Minibinder substitutions against a Kribbella SUKH-3 domain protein

An asparagine in a loop of the target, a SUKH-3 domain containing protein from Kribbella, hydrogen-bonds to the backbone at the start of the first helix of a 65-residue minibinder. None of the binders here has been made or assayed, so all structures and effects on binding are predictions.

Target sequence: MGKGRVSDGTVTDFSDAGQRLLSLASWAAGRRVPTDRYESVLVEDGYRWFDLLETFLSEFGGLVLGERFGPFGDILTIDPELATSGIYRERVEEYEEFLAVELVPVGVAARGHLCVMMSPAGSFYGGFDDFLCYLGDNAFEMIRRIATNEGEVLR

Starting binder sequence: KTIGIIALIYVLIALKDGDPEKAFKILEELFEELREFYKDDKDMLERIEKMKEESKKRLEELMSQ

This is the structural model for those sequences.
Amino acid sequence: MGKGRVSDGTVTDFSDAGQRLLSLASWAAGRRVPTDRYESVLVEDGYRWFDLLETFLSEFGGLVLGERFGPFGDILTIDPELATSGIYRERVEEYEEFLAVELVPVGVAARGHLCVMMSPAGSFYGGFDDFLCYLGDNAFEMIRRIATNEGEVLR
Amino acid sequence: KTIGIIALIYVLIALKDGDPEKAFKILEELFEELREFYKDDKDMLERIEKMKEESKKRLEELMSQ
């Protein structure tokens, strides 16, 4: 059951889909959750804690987006503990070397196969083994791209 | 340039299992699910068709390697 149209005057199909996914996940503007656990898990695994990451996780941490979409259970889960448990630090380091940016795992999609990562500049990337894609330069765009099954292939 | 990323992940898993017929089937099934989910959104349906075409091209490229 698809919902999430916005007015034609403001529509990019990307923005509307992302907003509807957030609605279904009980997100609301002003959402704040504690990030102490996320910081502990990420720093223990050797990842850098930075300001935009704290802001992002305080707003979106713990959300399970798309739970009611499709029989494949194509869910985006924002949870650094889950994300880091599904990928070796060495793999993320290989992505960092390829992109020449720092990355921190923040979530998973595609039933845990796609690791969603954030850079200190606020950009998002998705990785699975050798596959790497760009998911936009802010959280709403990343969520919208996951919701519409879109990404820019980097390799 | 932009392709169906989630669909491609499941396709890559099928190819790693040595089952290219399954990879094509998964691609079709995932895009059918996207189409059904967005069935009341004409603009999104058009974009889904374009993504499906690009994803099929990518799958064919991967199989030719």
């Amino acid at each position: 059951m698809g919902k999430g149209r916005v007015s034609d005057g403001t529509v990019t199909d990307f923005s509307d889909a992302g907003q509807r996914l957030l609605s279904l996940a009980s997100w609301a503007a002003g959402r704040r959750v504690p990030t102490d656990r996320y910081e502990s898990v990420l720093v223990e695994d050797g990842y850098r804690w930075f300001d935009l990451l704290e802001t992002f996780l305080s707003e979106f941490g713990g959300l399970v987006l798309g739970e009611r979409f499709g029989p494949f259970g194509d869910i985006l889960t924002i949870d650094p503990e889950l994300a880091t448990s599904g990928i070796y630090r060495e793999r993320v380091e290989e992505y960092e070397e390829f992109l020449a940016v720092e990355l921190v795992p923040v979530g998973v999609a595609a039933r845990g196969h796609l690791c969603v990562m954030m850079s200190p500049a606020g950009s998002f990337y998705g990785g699975f083994d050798d596959f790497l894609c760009y998911l936009g330069d802010n959280a709403f765009e990343m969520i919208r791209r996951i919701a519409t099954n879109e990404g820019e292939v980097l390799r | 340039k932009t392709i169906g990323i989630i669909a491609l992940i499941y396709v890559l898993i099928a190819l790693k299992d040595g089952d290219p017929e399954k990879a094509f089937k998964i691609l079709e099934e995932l895009f059918e699910e996207l189409r059904e989910f967005y069935k009341d959104d004409k603009d999104m349906l058009e974009r889904i068709e374009k993504m499906k075409e690009e994803s099929k091209k990518r799958l064919e490229e991967l199989m030719s390697q």

That asparagine is the target's Asn149. Nearby, the binder's short opening strand pairs with target Gly151, and helix 1 lies across target Ala110, His113, Leu114, Phe128 and Phe131. Helix 2 meets the target loop around Phe72, while helix 3 reaches target Thr148 and Glu150. Each variant is made from and compared with the current lead, initially the starting binder.

1. The binder's strand receives I3V, replacing an isoleucine that rests on target Val153 and shares a backbone hydrogen bond with Gly151. The predicted outcome for binding is a large improvement, and the variant becomes the current lead. Val3 keeps both contacts and adds target Phe131, while binder Arg58 gains a hydrogen bond to the backbone of target Arg155. The smaller side chain, still β-branched and suited to a strand, may let the binder settle closer.

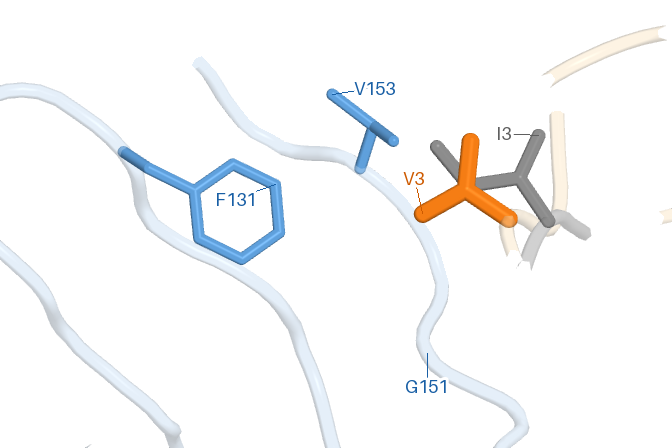
I3V beside target Phe131, Gly151 and Val153, with the old side chain gray, the new one orange and target residues blue. In every panel, a dashed line is a polar contact in that particular model; the text follows the consensus of the predictions, so the two can differ.

2. E33K reverses the charge of a helix 2 glutamate that touches target Phe69 and Gly70 and hydrogen-bonds to the Gly70 backbone. In silico, the variant's affinity is on par with the current lead, which stays. Lys33 only grazes target Pro71, and target Phe72 trades contact with binder Ile26 for contact with Ile6. The glutamate's interactions appear to be dispensable, or offset by this repacking.

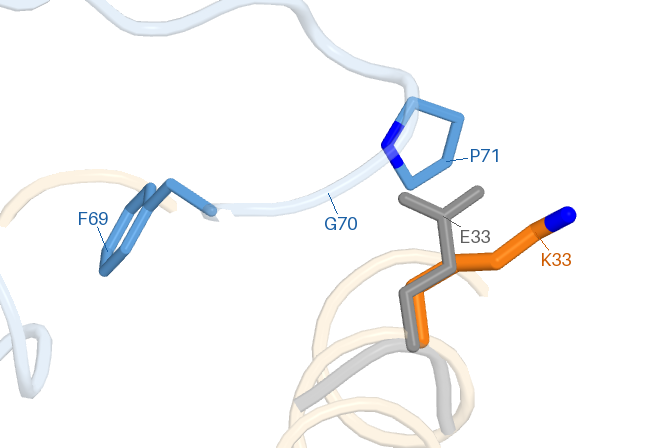
E33K with target Phe69, Gly70 and Pro71.

3. I6L alters a helix 1 residue that sits against target Ala110 and Asn149. The predicted effect on affinity is detrimental, and Ile6 stays. Leu6 keeps the backbone hydrogen bond to target Asn149 but no longer packs against it, touching Phe72, Asp74 and Ala110. Among other shifts, binder Ile9 loses target Ala110 and Phe131. Moving the side chain's branch point probably disturbs the seating of the helix.

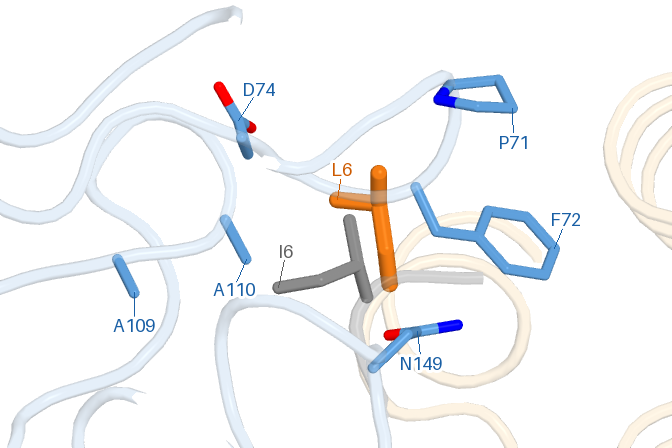
I6L among target Pro71, Phe72, Asp74, Ala109, Ala110 and Asn149.

4. K1E changes the binder's first residue, whose backbone hydrogen-bonds to that of target Val153. The computed binding outcome, compared with the current lead, is a loss, so Lys1 is retained. Glu1 makes the same bond, and binder Glu33 shifts from target Phe69 to Pro71. These contacts do not explain the result.

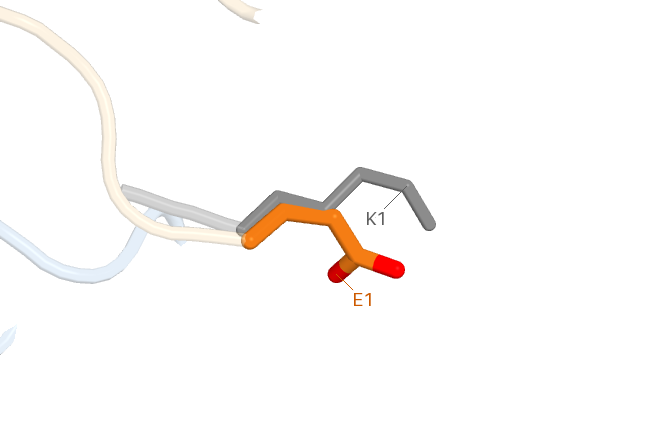
K1E, with no target residue close enough to be drawn.

5. M44H replaces a helix 3 methionine lying against target Thr148. With this substitution, the binder is expected to bind the target worse, and Met44 stays. His44 only brushes target Ser15 and Thr148, and binder Ile26 loses target Phe72. A rigid, polar ring probably cannot follow this surface as the flexible methionine does.

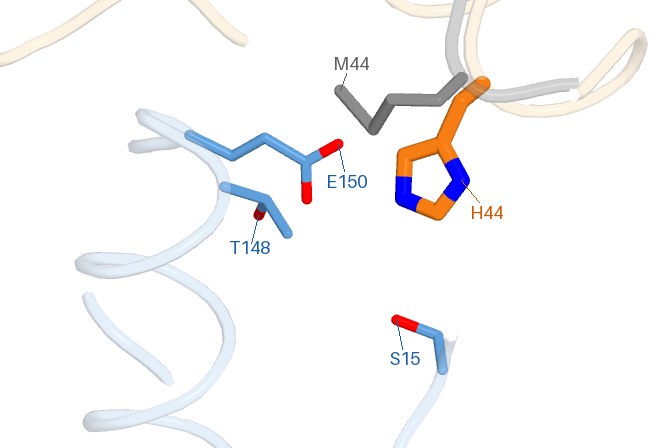
M44H near target Ser15, Thr148 and Glu150.

6. The binder's strand receives T2G, removing a side chain that rests on target Glu150. The predicted outcome for binding is a steep decline, and Thr2 is kept. The variant cannot be placed reliably on the target, so its contacts are unknown. Glycine may both forfeit the packing and loosen the strand that pairs with the target.

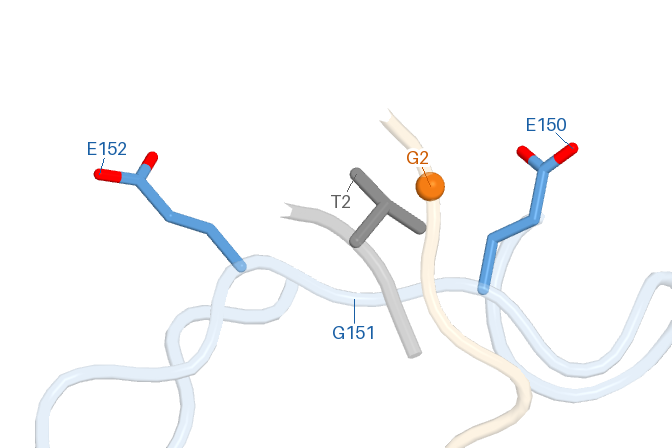
T2G with target Glu150, Glu152 and Gly151.

7. K1M replaces the binder lysine whose backbone pairs with target Val153. In silico, affinity declines relative to the current lead, which is unchanged. Met1 preserves the pairing, so the contacts again offer no explanation. Since an acidic and a neutral replacement both fall short, the positive charge may help near a target strand bearing Glu150 and Glu152, although no salt bridge from Lys1 is modelled.

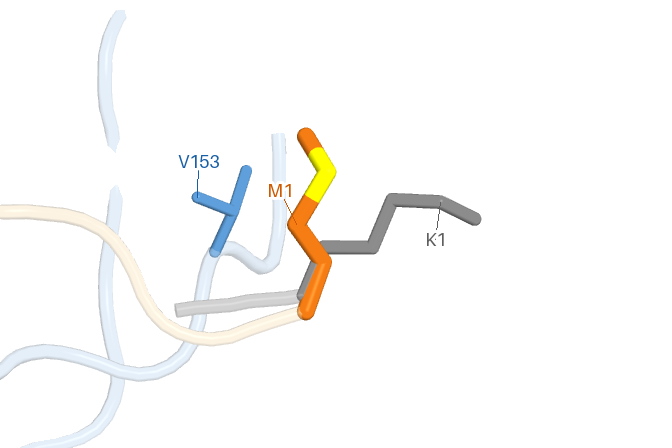
K1M beside target Val153.

8. Y10R and L34M come together. In helix 1, Tyr10 touches target Phe72, Ala110 and Arg111 and hydrogen-bonds to the Phe72 backbone; in helix 2, Leu34 touches target Phe69 and Asn149. The predicted effect on affinity is strongly detrimental, and neither is kept. Arg10 retains the hydrogen bond but loses the ring's packing and brings positive charge close to target Arg111, while Met34 meets target Phe72 and Asn149. Repulsion is a plausible cause, though the two effects cannot be separated.

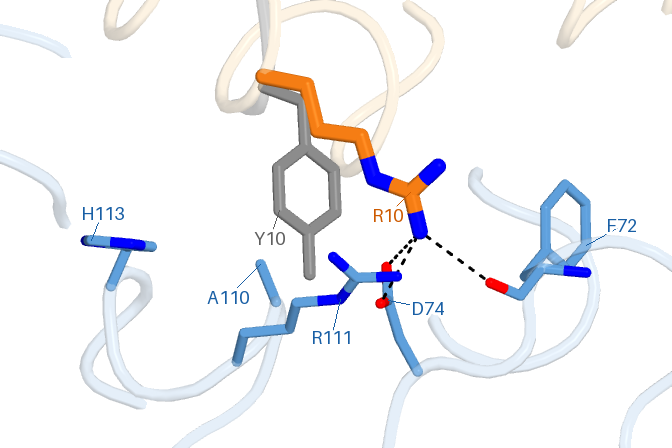
Y10R among target Phe72, Asp74, Ala110, Arg111 and His113.

9. I13Q is paired with R58L. Ile13 in helix 1 lies on target His113 and Phe128, and Arg58 in helix 3 touches target Phe131 and hydrogen-bonds to the Arg155 backbone. Against the current lead, the computed binding outcome is a heavy loss, and both are dropped. No dependable bound arrangement emerges. A polar amide on an aromatic patch, the removal of arginine's hydrogen bond, or both could be responsible.

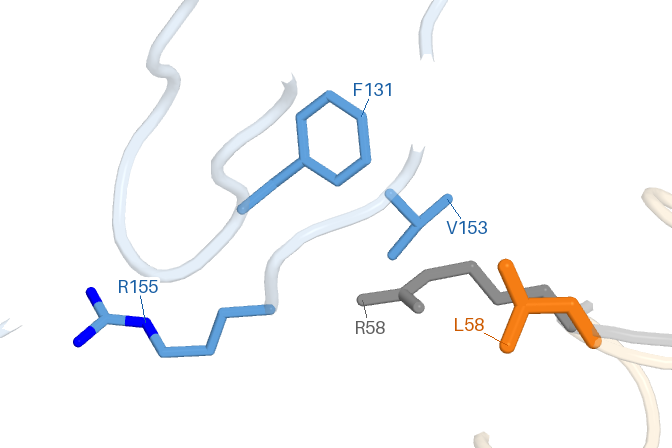
R58L, with the variant laid onto the earlier design's pose, near target Phe131, Val153 and Arg155.

10. I13M alone changes the binder isoleucine that covers target His113 and Phe128. If it is made, the binder is predicted to bind worse, so Ile13 stays. Met13 reaches the same partners, while binder Glu33 loses target Phe69. Hydrophobicity alone seems insufficient here, perhaps because compact isoleucine fits more closely and gives up less freedom on binding.

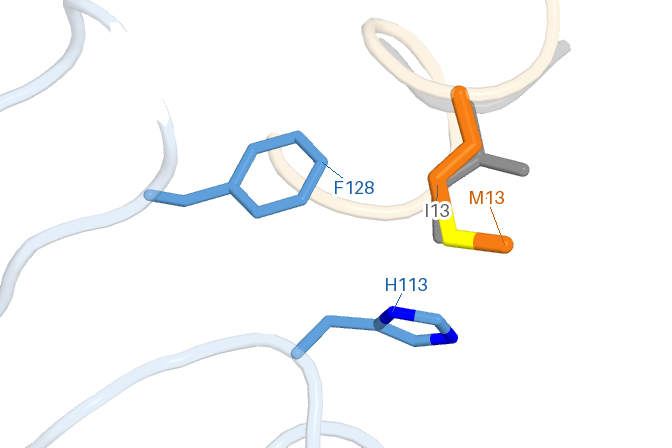
I13M against target His113 and Phe128.

11. The binder receives V3I and I13K. Val3 touches target Phe131 and Val153 and pairs with Gly151, while Ile13 rests on target His113 and Phe128. The predicted outcome for binding is a sharp decline, and the current lead stands. The modelled complex is too uncertain to read contacts from. V3I undoes the gain of variant 1 and lysine brings charge to an aromatic patch, so both may contribute.

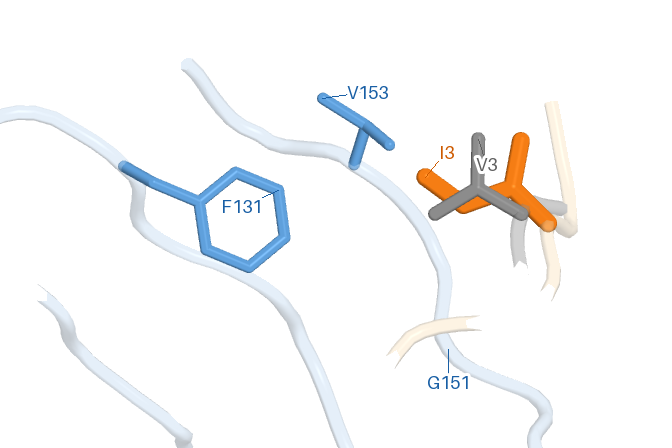
V3I with target Phe131, Gly151 and Val153.

12. A7I enlarges a helix 1 alanine that only skims target Asn149 in the current lead. In silico, affinity improves greatly, and this variant becomes the current lead, carrying I3V and A7I. Ile7 reaches target Phe72, and its backbone hydrogen-bonds to Asn149. Binder Tyr10 gains a hydrogen bond to target Asp74 and binder Ile5 reaches target Ile146, though some packing elsewhere is lost. The larger side chain probably fills space beside the Phe72 ring that alanine leaves open.

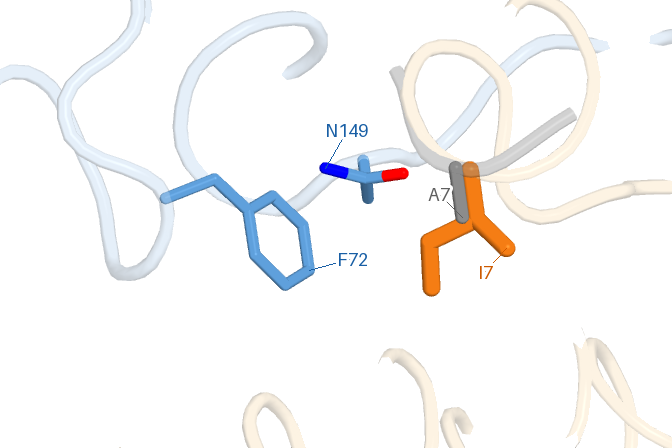
A7I beside target Phe72 and Asn149.

13. F37D replaces a helix 2 phenylalanine in marginal contact with target Arg68 and Gly70. The expected effect on affinity is severely detrimental, and Phe37 remains. Asp37 just reaches target Phe69; binder Tyr10 loses target Asp74, and binder Ile5 loses target Phe131. Such light direct contact hardly explains the size of the effect. The ring may support the binder's own fold, and aspartate is also a poor helix former.

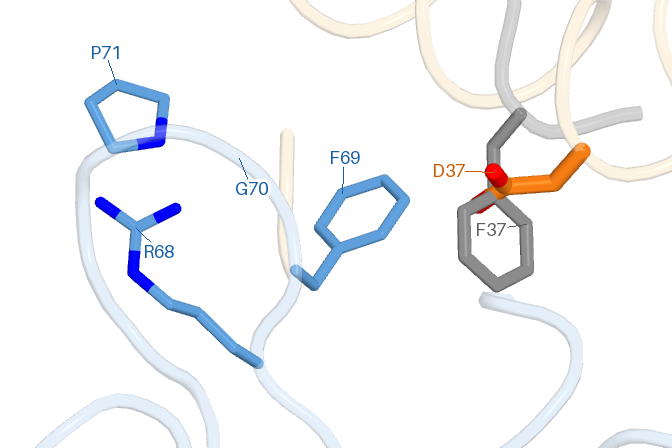
F37D near target Arg68, Phe69, Gly70 and Pro71.

14. I9V shortens a helix 1 residue surrounded by target Ala110, His113, Phe128 and Phe131. The predicted binding outcome, relative to the current lead, is a wash, and Ile9 is kept. Val9 exchanges target Phe131 for Leu114 and holds the rest. Binder Tyr10 gains target Ala110 as binder Arg58 loses target Phe131. The patch seems able to repack around either β-branched residue.

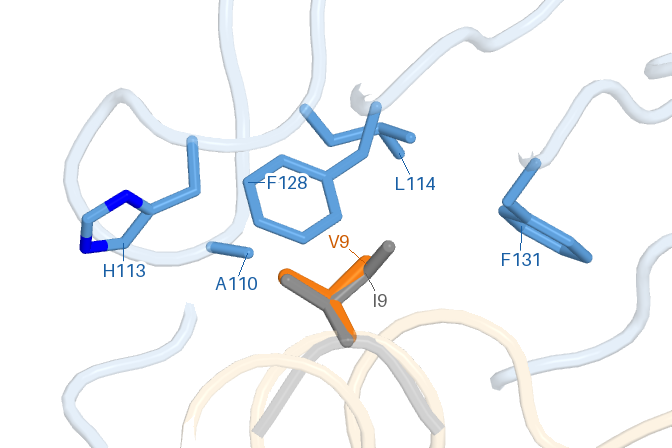
I9V among target Ala110, His113, Leu114, Phe128 and Phe131.

15. L8I changes a helix 1 leucine that leans on target Phe131. With this substitution, the binder is expected to bind about equally well, and the current lead keeps Leu8. Ile8 still meets that ring, although binder Ile5 loses target Phe131, Cys133 and Ile146. Either isomer apparently supplies enough hydrophobic surface here.

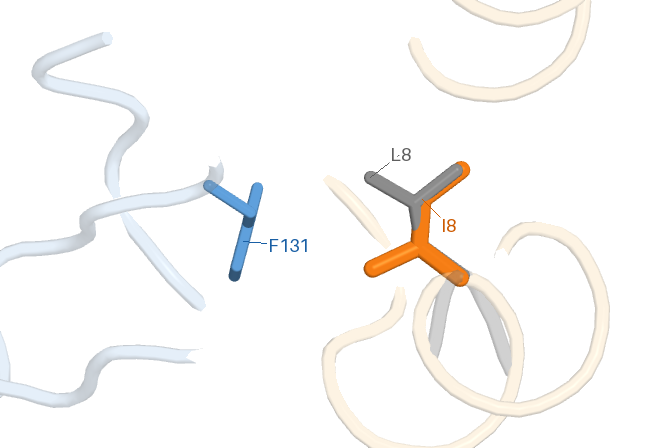
L8I against target Phe131.

16. I5V and L34Q are combined. Binder Ile5 touches target Phe131, Cys133, Ile146 and Asn149 through Gly151, with backbone hydrogen bonds to Asn149, which binder Leu34 also touches. The predicted outcome for binding is an improvement, and both join the current lead. Val5 keeps the hydrogen bonds and trades target Cys133 and Ile146 for Leu114. Gln34 lies against target Pro71 and Phe72 and hydrogen-bonds to Asn149 and the Thr148 backbone. Its amide plausibly satisfies polar groups that leucine can only cover, but neither substitution is tried alone.

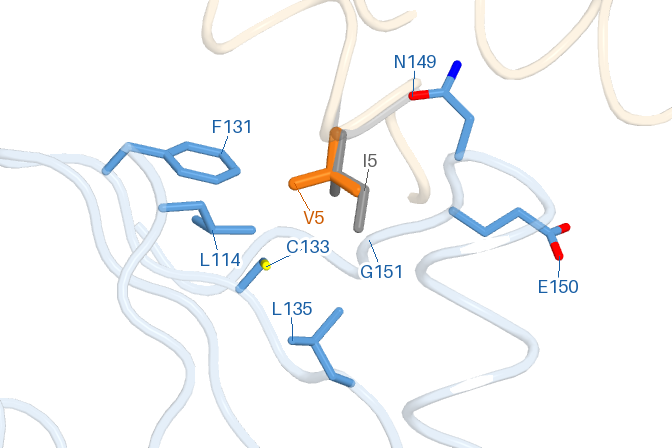
I5V among target Leu114, Phe131, Cys133, Leu135, Asn149, Glu150 and Gly151.

17. G4Y puts an aromatic ring where the binder's strand meets helix 1, replacing a glycine in faint contact with target Asn149. In silico, affinity falls far below that of the current lead, so Gly4 stays. The variant has no trustworthy placement on the target. Tyrosine may crowd the backbone's approach to Asn149, or the junction may need a conformation that favors glycine.

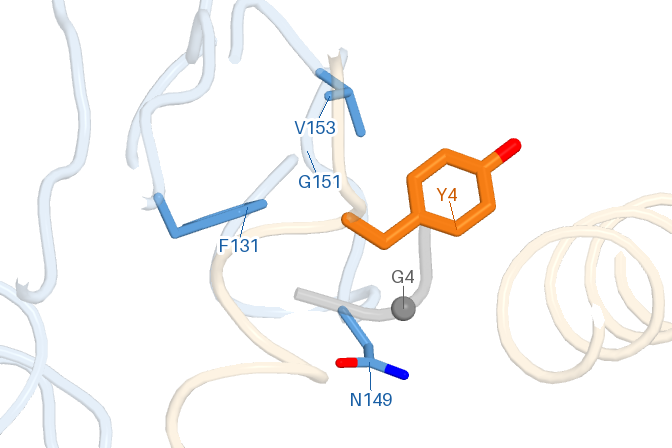
G4Y, with the variant laid onto the earlier design's pose, near target Phe131, Asn149, Gly151 and Val153.

The best design overall is variant 16, which carries I3V, I5V, A7I and L34Q. It is predicted to bind far better than the starting binder, and its interface is modelled with confidence.

Final binder sequence: KTVGVIILIYVLIALKDGDPEKAFKILEELFEEQREFYKDDKDMLERIEKMKEESKKRLEELMSQ

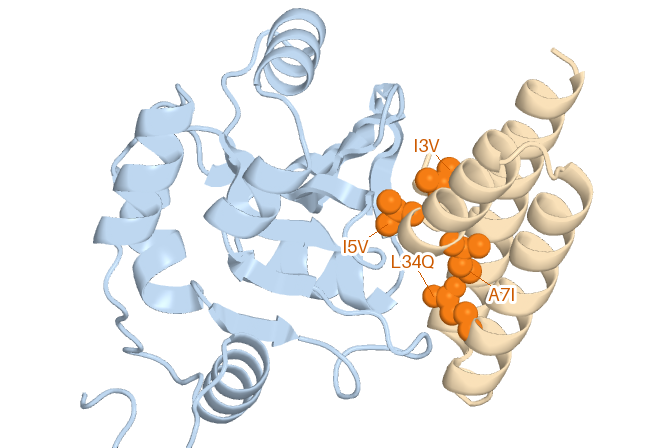
The whole final complex, with the target pale blue, the binder pale orange and side chains that differ from the start as orange spheres.

For this target, the predictions favor a binder that presents backbone to Asn149 from positions 5 to 7 and pairs a short strand with target Gly151 and Val153. That binder strand does best with lysine at 1, threonine at 2, valine at 3 and glycine at 4. Glutamine at 34, hydrogen-bonding to target Asn149 and Thr148, is favored in combination with valine at 5.

Binder helix 1 carries most of the modelled hydrophobic contact. Isoleucine is preferred at 6 and 7, near target Phe72, and at 13, over target His113 and Phe128. Position 8 accepts leucine or isoleucine, and position 9 isoleucine or valine. In the final model, binder Tyr10 hydrogen-bonds to target Asp74 and Arg111, binder Lys16 and Arg47 form salt bridges with target Asp129 and Glu150 respectively, and binder Arg58 reaches the backbone of target Arg155.

The predictions argue against glycine at binder position 2, a bulky ring at 4, and exchanging Phe37 for aspartate or Met44 for histidine. Even the conservative leucine at 6 and methionine at 13 are disfavored. Positive charge beside target Arg111 and polar residues over target Phe128 also look unfavorable, though that evidence comes only from paired substitutions.